# An antibody Fv against a MerR family transcriptional regulator

An arginine sits in the middle of an otherwise largely acidic, helical site on this MerR family transcriptional regulator from Micrococcales. The binder is an antibody Fv that meets the site with loops from both chains. Every structure and every verdict on binding here comes from a computed prediction of the interface, not from measurement.

Target sequence: MEPTDDREGTMHIGAVAERTALSLRTLRHYDEIGLVSPSERSSGGFRLYTEADVERILLIRRMKPLDYSLQQMRELLEVTDAISGPGSSDAARDRLREFAQEAAERREALERKVAMADEFLARLRELTGPDGG

Starting Fv: VH: EVQLQESGPGLVQPSQSLSITCTVSGFSLKYHNIHWVRQSPGKGLEWLGVIYADGDTKYNAAFISRLSISKDNSKSQVFFKMNSLQTNDTAIYFCVRKSFALDDNSYWGQGTLVTVSA VL: DVLMTQTPLSLPVSLGDQASISCRSSQTLPTISGYIYLEWYLQKPGQSPKLLIYKVSNRASGVPDRFSGSGSGTDFTLKISRVEAADLGVYYCFQSLDYPNTFGGGTKLEIK

Binder residues carry the prefix H: for heavy chain or L: for light chain, and are numbered sequentially along each chain, not by an antibody scheme. Residues without a prefix belong to the target.

The central arginine is Arg95. It lies in a helical stretch from Ala91 to Glu108, most of which faces the heavy chain. A second stretch, from Gln71 to Ala82, meets CDR-H3 and CDR-L1. Each candidate makes one mutation in the running best and is judged against it.

## CDR-H1 and the glutamates around Glu105

The first candidate puts arginine in place of H:His32, which hydrogen-bonds to Glu105 and rests against it. Its predicted binding is better than that of the starting design. The arginine forms a salt bridge with Glu105, and H:Lys30 gains one with Glu108, although L:Lys55 now lies near the like charge of Arg95. A long, positively charged side chain probably suits this acidic patch better than a mostly neutral histidine. The mutation is carried forward.

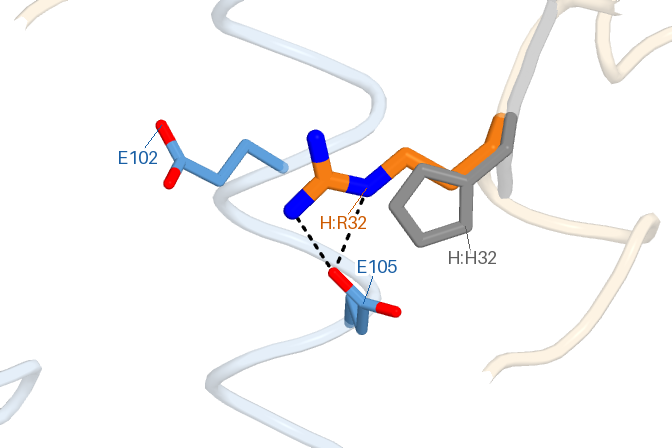
Arginine in place of H:His32, near Glu102 and Glu105, with the old side chain gray, the new one orange and target residues blue. Here and below, any dashes link polar atoms that lie close in one sampled model; some don't hold up in repeat predictions, and the text doesn't count them.

Next door, a candidate has leucine in place of H:Tyr31, whose ring lies along Ala104, Glu105 and Glu108 and whose side chain can donate a hydrogen bond, as the residue does to Glu108. With this mutation, predicted binding would be severely compromised. The Fv no longer settles into a reliable pose, so new contacts cannot be read. Leucine is hydrophobic but lacks both the flat ring and the hydroxyl.

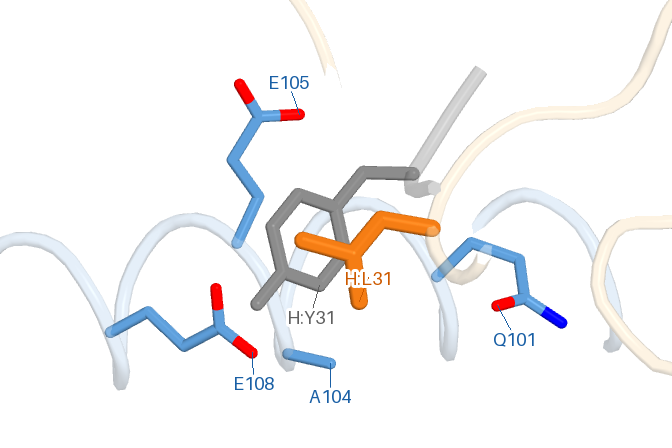
Leucine in place of H:Tyr31, shown with Gln101, Ala104, Glu105 and Glu108.

Another candidate sets arginine in place of H:Tyr31, facing the same alanine and glutamates. In the model, this Fv appears to bind far less tightly, and its placement is again uncertain. The positive charge favored at H:32 evidently cannot stand in for tyrosine one residue away.

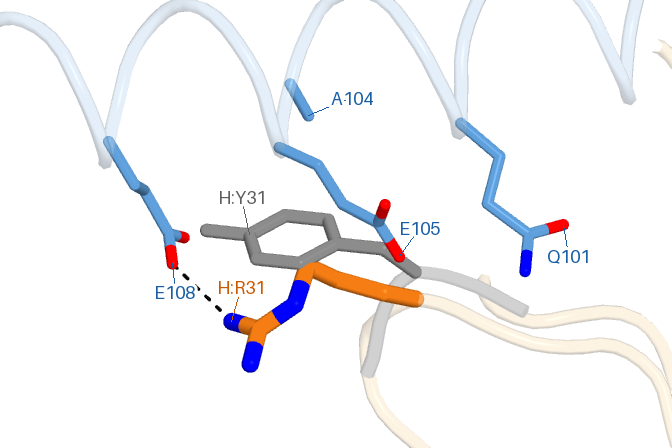
Arginine in place of H:Tyr31, shown with Gln101, Ala104, Glu105 and Glu108.

## CDR-L1 at Glu78

On the light chain, a candidate has serine in place of L:Gly34, which makes no consistent contact with the target. The mutation is predicted to improve binding. The serine hydrogen-bonds to Glu78, H:Arg32 adds a salt bridge with Glu102, and H:Phe100 settles against Arg95 and Phe99. Meanwhile, H:Leu102 leaves Gln72 and L:Ser33 loses a bond to the Glu78 backbone. A small donor beside a carboxylate plausibly helps seat the loop, and the serine joins the running best.

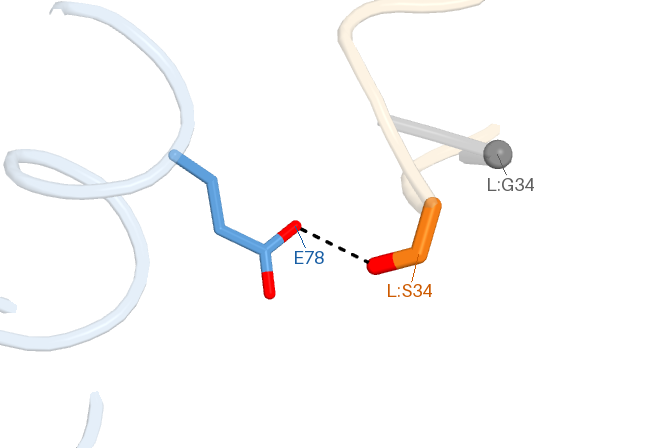
Serine in place of L:Gly34, shown with Glu78.

## The heavy-chain aromatics

The next candidate puts lysine in place of H:Tyr31, the residue lying over Ala104, Glu105 and Glu108. The computed takeaway is that binding deteriorates sharply. No dependable pose emerges. As with arginine, a flexible cation seems a poor substitute for the ring, despite the acids nearby.

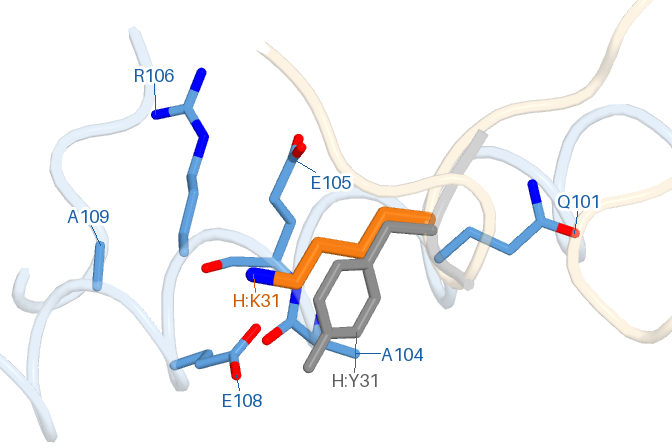
Lysine in place of H:Tyr31, laid onto the earlier design's pose, with Gln101, Ala104, Glu105, Arg106, Glu108 and Ala109.

In CDR-H3, a candidate has lysine in place of H:Phe100, which nestles among Arg95, Glu98, Phe99 and Glu102 and makes a backbone hydrogen bond to Arg95. Predicted binding is worse than that of the running best. The backbone bond survives, but the packing goes, as do the bridge from H:Arg32 to Glu102 and the bond from H:Asn33 to Gln101. A slender chain probably cannot fill the space the ring occupies.

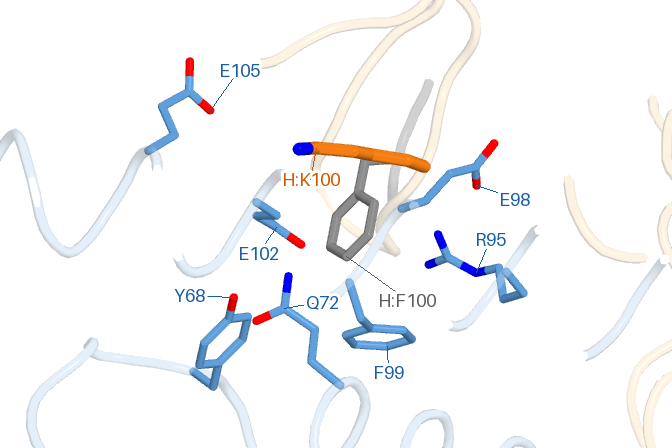
Lysine in place of H:Phe100, shown with Tyr68, Gln72, Arg95, Glu98, Phe99, Glu102 and Glu105.

## The light chain near Ala91 and Glu75

In CDR-L3, a candidate places tyrosine in place of L:Asp98, which only grazes Ala91. With this mutation, modelled binding would probably be compromised. The tyrosine finds no lasting contact. L:Tyr35 gains a hydrogen bond to Gln71, but the salt bridges from H:Arg32 to Glu102 and H:Asp54 to Arg97 disappear. The local contacts do not explain these distant changes.

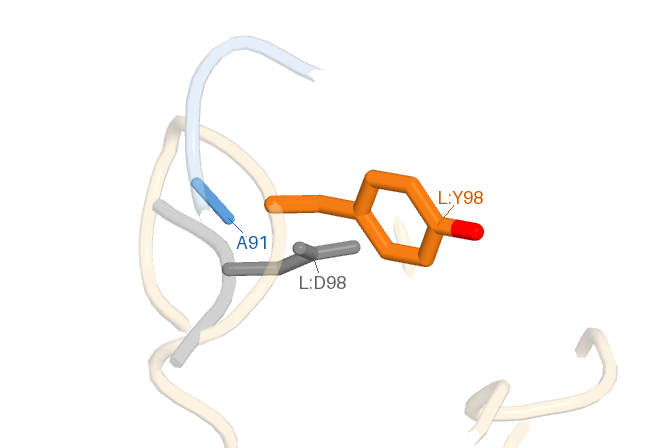
Tyrosine in place of L:Asp98, shown with Ala91.

Back in CDR-L1, a candidate has phenylalanine in place of L:Tyr37, which hydrogen-bonds to Glu75. The Fv appears to bind far less tightly in the prediction. The pose shifts, the ring lies against Ala91 and Arg95, and L:Ile32 trades Val79 for Ala82. Only a hydroxyl has been removed, which suggests that its bond to Glu75 helps hold the Fv in register.

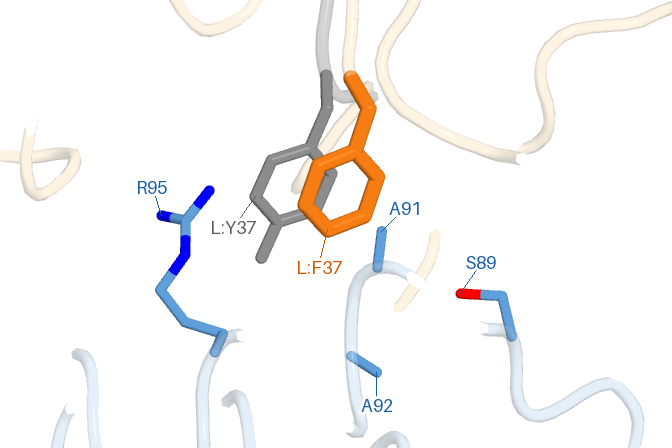
Phenylalanine in place of L:Tyr37, with the old binder laid onto the new pose, near Ser89, Ala91, Ala92 and Arg95.

The following candidate puts tryptophan in place of L:Tyr37, again the partner of Glu75. This mutation is expected to impair binding greatly. The indole also lies against Ala91 and Arg95 without bonding to Glu75, and the bonds from L:Ser33 to Glu78 and from the H:Phe100 backbone to Arg95 are lost. Tryptophan has a donor, but apparently not where this glutamate needs it.

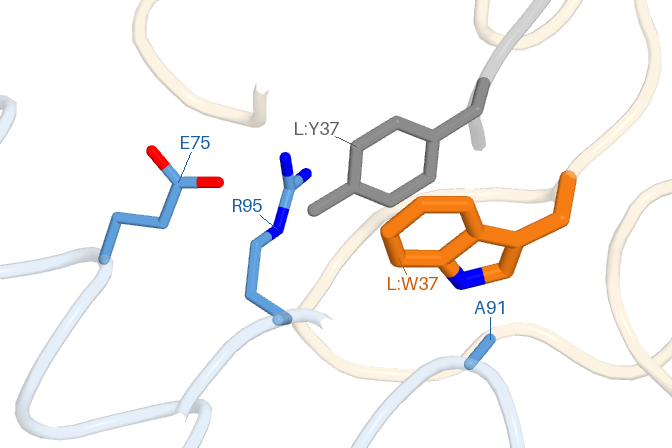
Tryptophan in place of L:Tyr37, shown with Glu75, Ala91 and Arg95.

## The heavy chain from Arg95 to Glu108

One candidate has asparagine in place of H:Phe100, the ring among Arg95, Glu98, Phe99 and Glu102. Here the prediction is that binding deteriorates. Asparagine only brushes Arg95 and Glu98. H:Ala101 picks up Phe99 and H:Leu102 picks up Tyr68 and Glu102, but this rearrangement does not seem to make up for the missing ring.

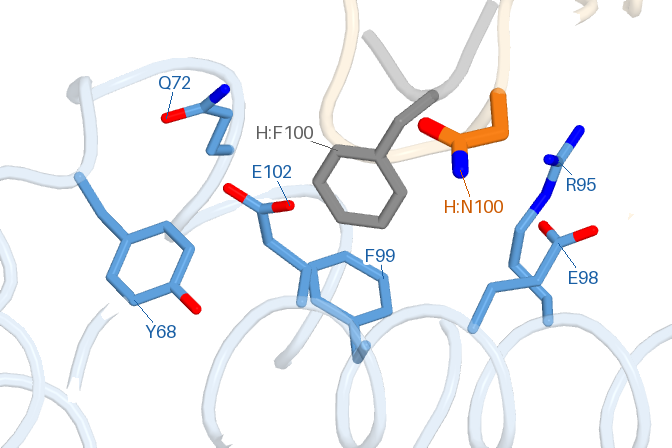
Asparagine in place of H:Phe100, shown with Tyr68, Gln72, Arg95, Glu98, Phe99 and Glu102.

In CDR-H2, a candidate puts threonine in place of H:Ala53, which sits against Gln101. Its predicted binding is far worse than that of the running best. Threonine keeps the contact and adds a hydrogen bond to Gln101, but H:Asn33 loses its own bond to that glutamine and H:Asp56 loses its salt bridge with Arg97. The branched side chain may crowd its neighbors, so one new bond comes at the expense of established ones.

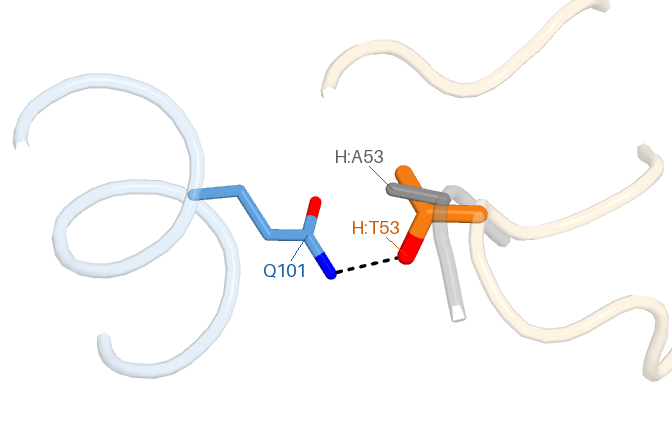
Threonine in place of H:Ala53, shown with Gln101.

Arginine in place of H:Tyr31 comes up again, now with L:Ser34 present and the tyrosine still against Ala104, Glu105 and Glu108. Predicted binding would be badly compromised. The pose is once more unresolved, so the light-chain serine does not rescue this mutation.

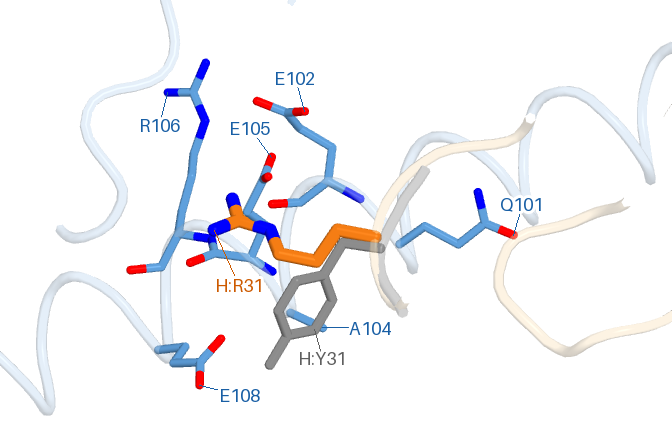
Arginine in place of H:Tyr31, laid onto the earlier design's pose, with Gln101, Glu102, Ala104, Glu105, Arg106 and Glu108.

A further candidate has glycine in place of H:Tyr31, removing the side chain from that same patch. The modelled Fv appears to bind far less tightly and has no trustworthy placement. Since hydrophobic, charged and minimal replacements all fare alike, the likely cause is the loss of tyrosine's combined packing and hydrogen bonding.

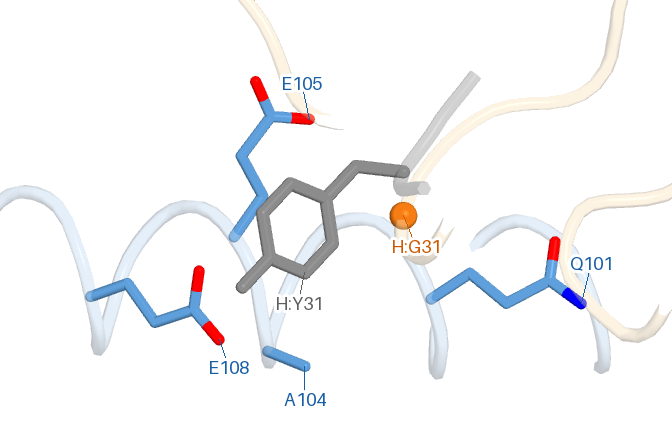
Glycine in place of H:Tyr31, shown with Gln101, Ala104, Glu105 and Glu108.

The next candidate sets tryptophan in place of H:Phe100, which touches both Arg95 and Phe99 as well as the flanking glutamates. The mutation is predicted to impair binding. The indole hydrogen-bonds to Glu98 and lies against Glu98, Gln101 and Glu102, giving up Arg95 and Phe99. The bridges from H:Lys30 to Glu108 and H:Arg32 to Glu102 also go. Taken with lysine and asparagine, this suggests that phenylalanine's particular fit matters more than aromatic character alone.

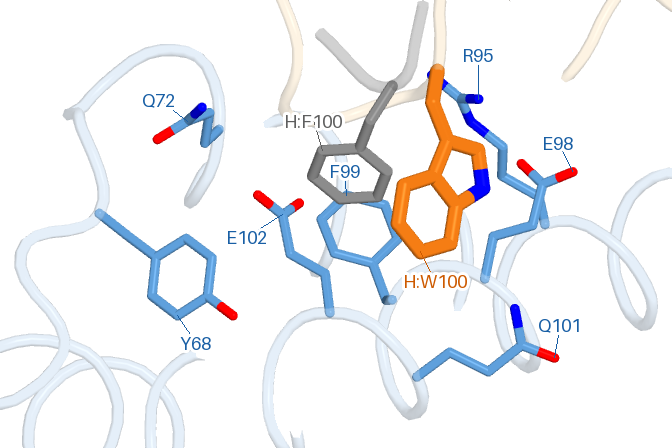
Tryptophan in place of H:Phe100, shown with Tyr68, Gln72, Arg95, Glu98, Phe99, Gln101 and Glu102.

## CDR-L1 and CDR-H1 at the two flanks

In CDR-L1, a candidate has glycine in place of L:Ser33, which rests on Glu78 and hydrogen-bonds to it. The computed takeaway is that binding improves. Glycine makes only glancing contact with Glu78, and H:Lys30 loses its bridge to Glu108, so the contacts do not account for the gain. Extra backbone freedom may help the loop present L:Ser34, though that is conjecture. This candidate becomes the running best.

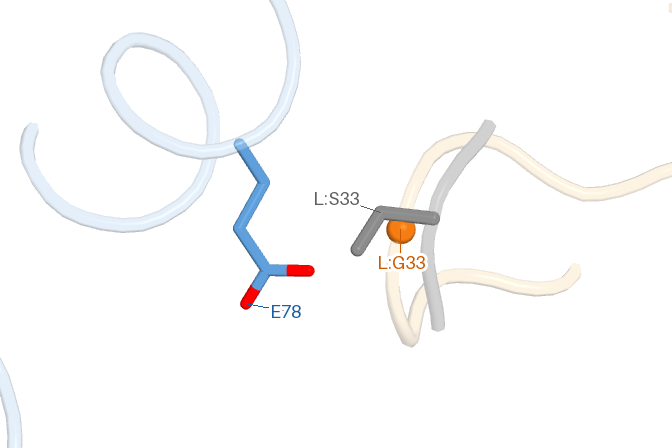
Glycine in place of L:Ser33, shown with Glu78.

Across the interface, a candidate puts phenylalanine in place of H:Arg32, which forms salt bridges with Glu102 and Glu105. Predicted binding is worse than that of the running best. The ring leans on Glu105 but offers no countercharge, and CDR-H3 rearranges, losing the backbone bond from H:Phe100 to Arg95. Arginine outranks both histidine and phenylalanine here, which points to charge pairing as the useful feature.

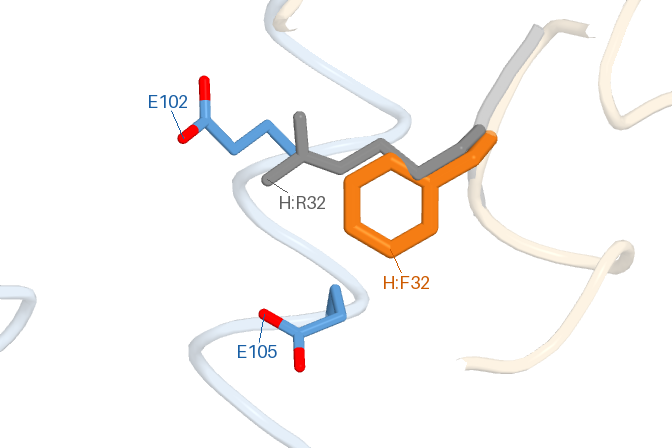
Phenylalanine in place of H:Arg32, shown with Glu102 and Glu105.

Another candidate has arginine in place of L:Ile32, which is tucked against Val79, Ala92 and Arg95. With this mutation, predicted binding would be severely compromised. The model gives no reliable pose. A likely reason is that it puts a long, charged side chain into a largely nonpolar spot, next to the positive charge of Arg95.

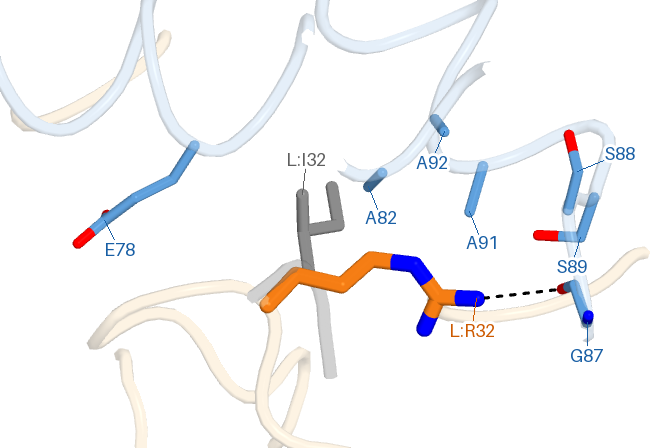
Arginine in place of L:Ile32, shown with Glu78, Ala82, Gly87, Ser88, Ser89, Ala91 and Ala92.

## The interface as a whole

The best design carries arginine in place of H:His32, glycine in place of L:Ser33 and serine in place of L:Gly34. It is predicted to bind far better than the starting Fv, with moderate confidence in the modelled interface.

Final Fv: VH: EVQLQESGPGLVQPSQSLSITCTVSGFSLKYRNIHWVRQSPGKGLEWLGVIYADGDTKYNAAFISRLSISKDNSKSQVFFKMNSLQTNDTAIYFCVRKSFALDDNSYWGQGTLVTVSA VL: DVLMTQTPLSLPVSLGDQASISCRSSQTLPTIGSYIYLEWYLQKPGQSPKLLIYKVSNRASGVPDRFSGSGSGTDFTLKISRVEAADLGVYYCFQSLDYPNTFGGGTKLEIK

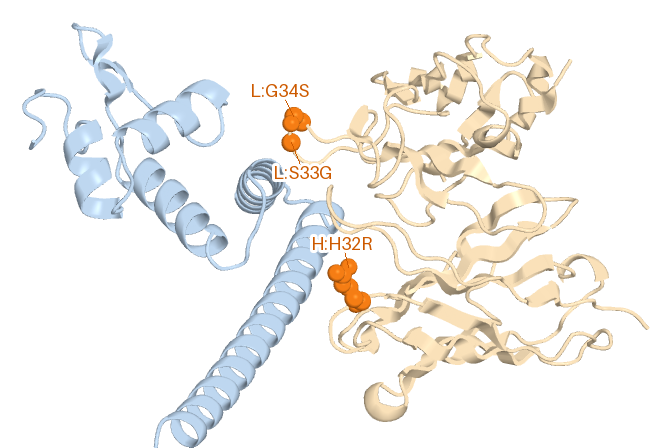
The whole final complex, with the target pale blue, the binder pale orange and the side chains that differ from the start as orange spheres.

The predictions favor a binder anchored by three aromatic residues. H:Tyr31 covers Ala104, Glu105 and Glu108, H:Phe100 fits against Arg95 and Phe99, and L:Tyr37 offers its hydroxyl to Glu75. Every replacement tried at these positions lowers predicted binding, including other aromatics at the latter two.

Around these anchors, the models favor arginine at H:32 for Glu102 and Glu105, and a small donor at L:34 for Glu78 with glycine just before it. They also favor keeping a small alanine at H:53 beside Gln101 and a nonpolar isoleucine at L:32 against Val79 and Ala92. H:Asp54 and H:Asp56 pair with Arg97 in the final model, though neither is varied.

The predictions argue against adding positive charge merely because the site is acidic, since it fares poorly at H:31, H:100 and L:32. They also argue against extra bulk at H:53 or L:98, and against any new hydrogen bond that comes at the cost of the contacts around it.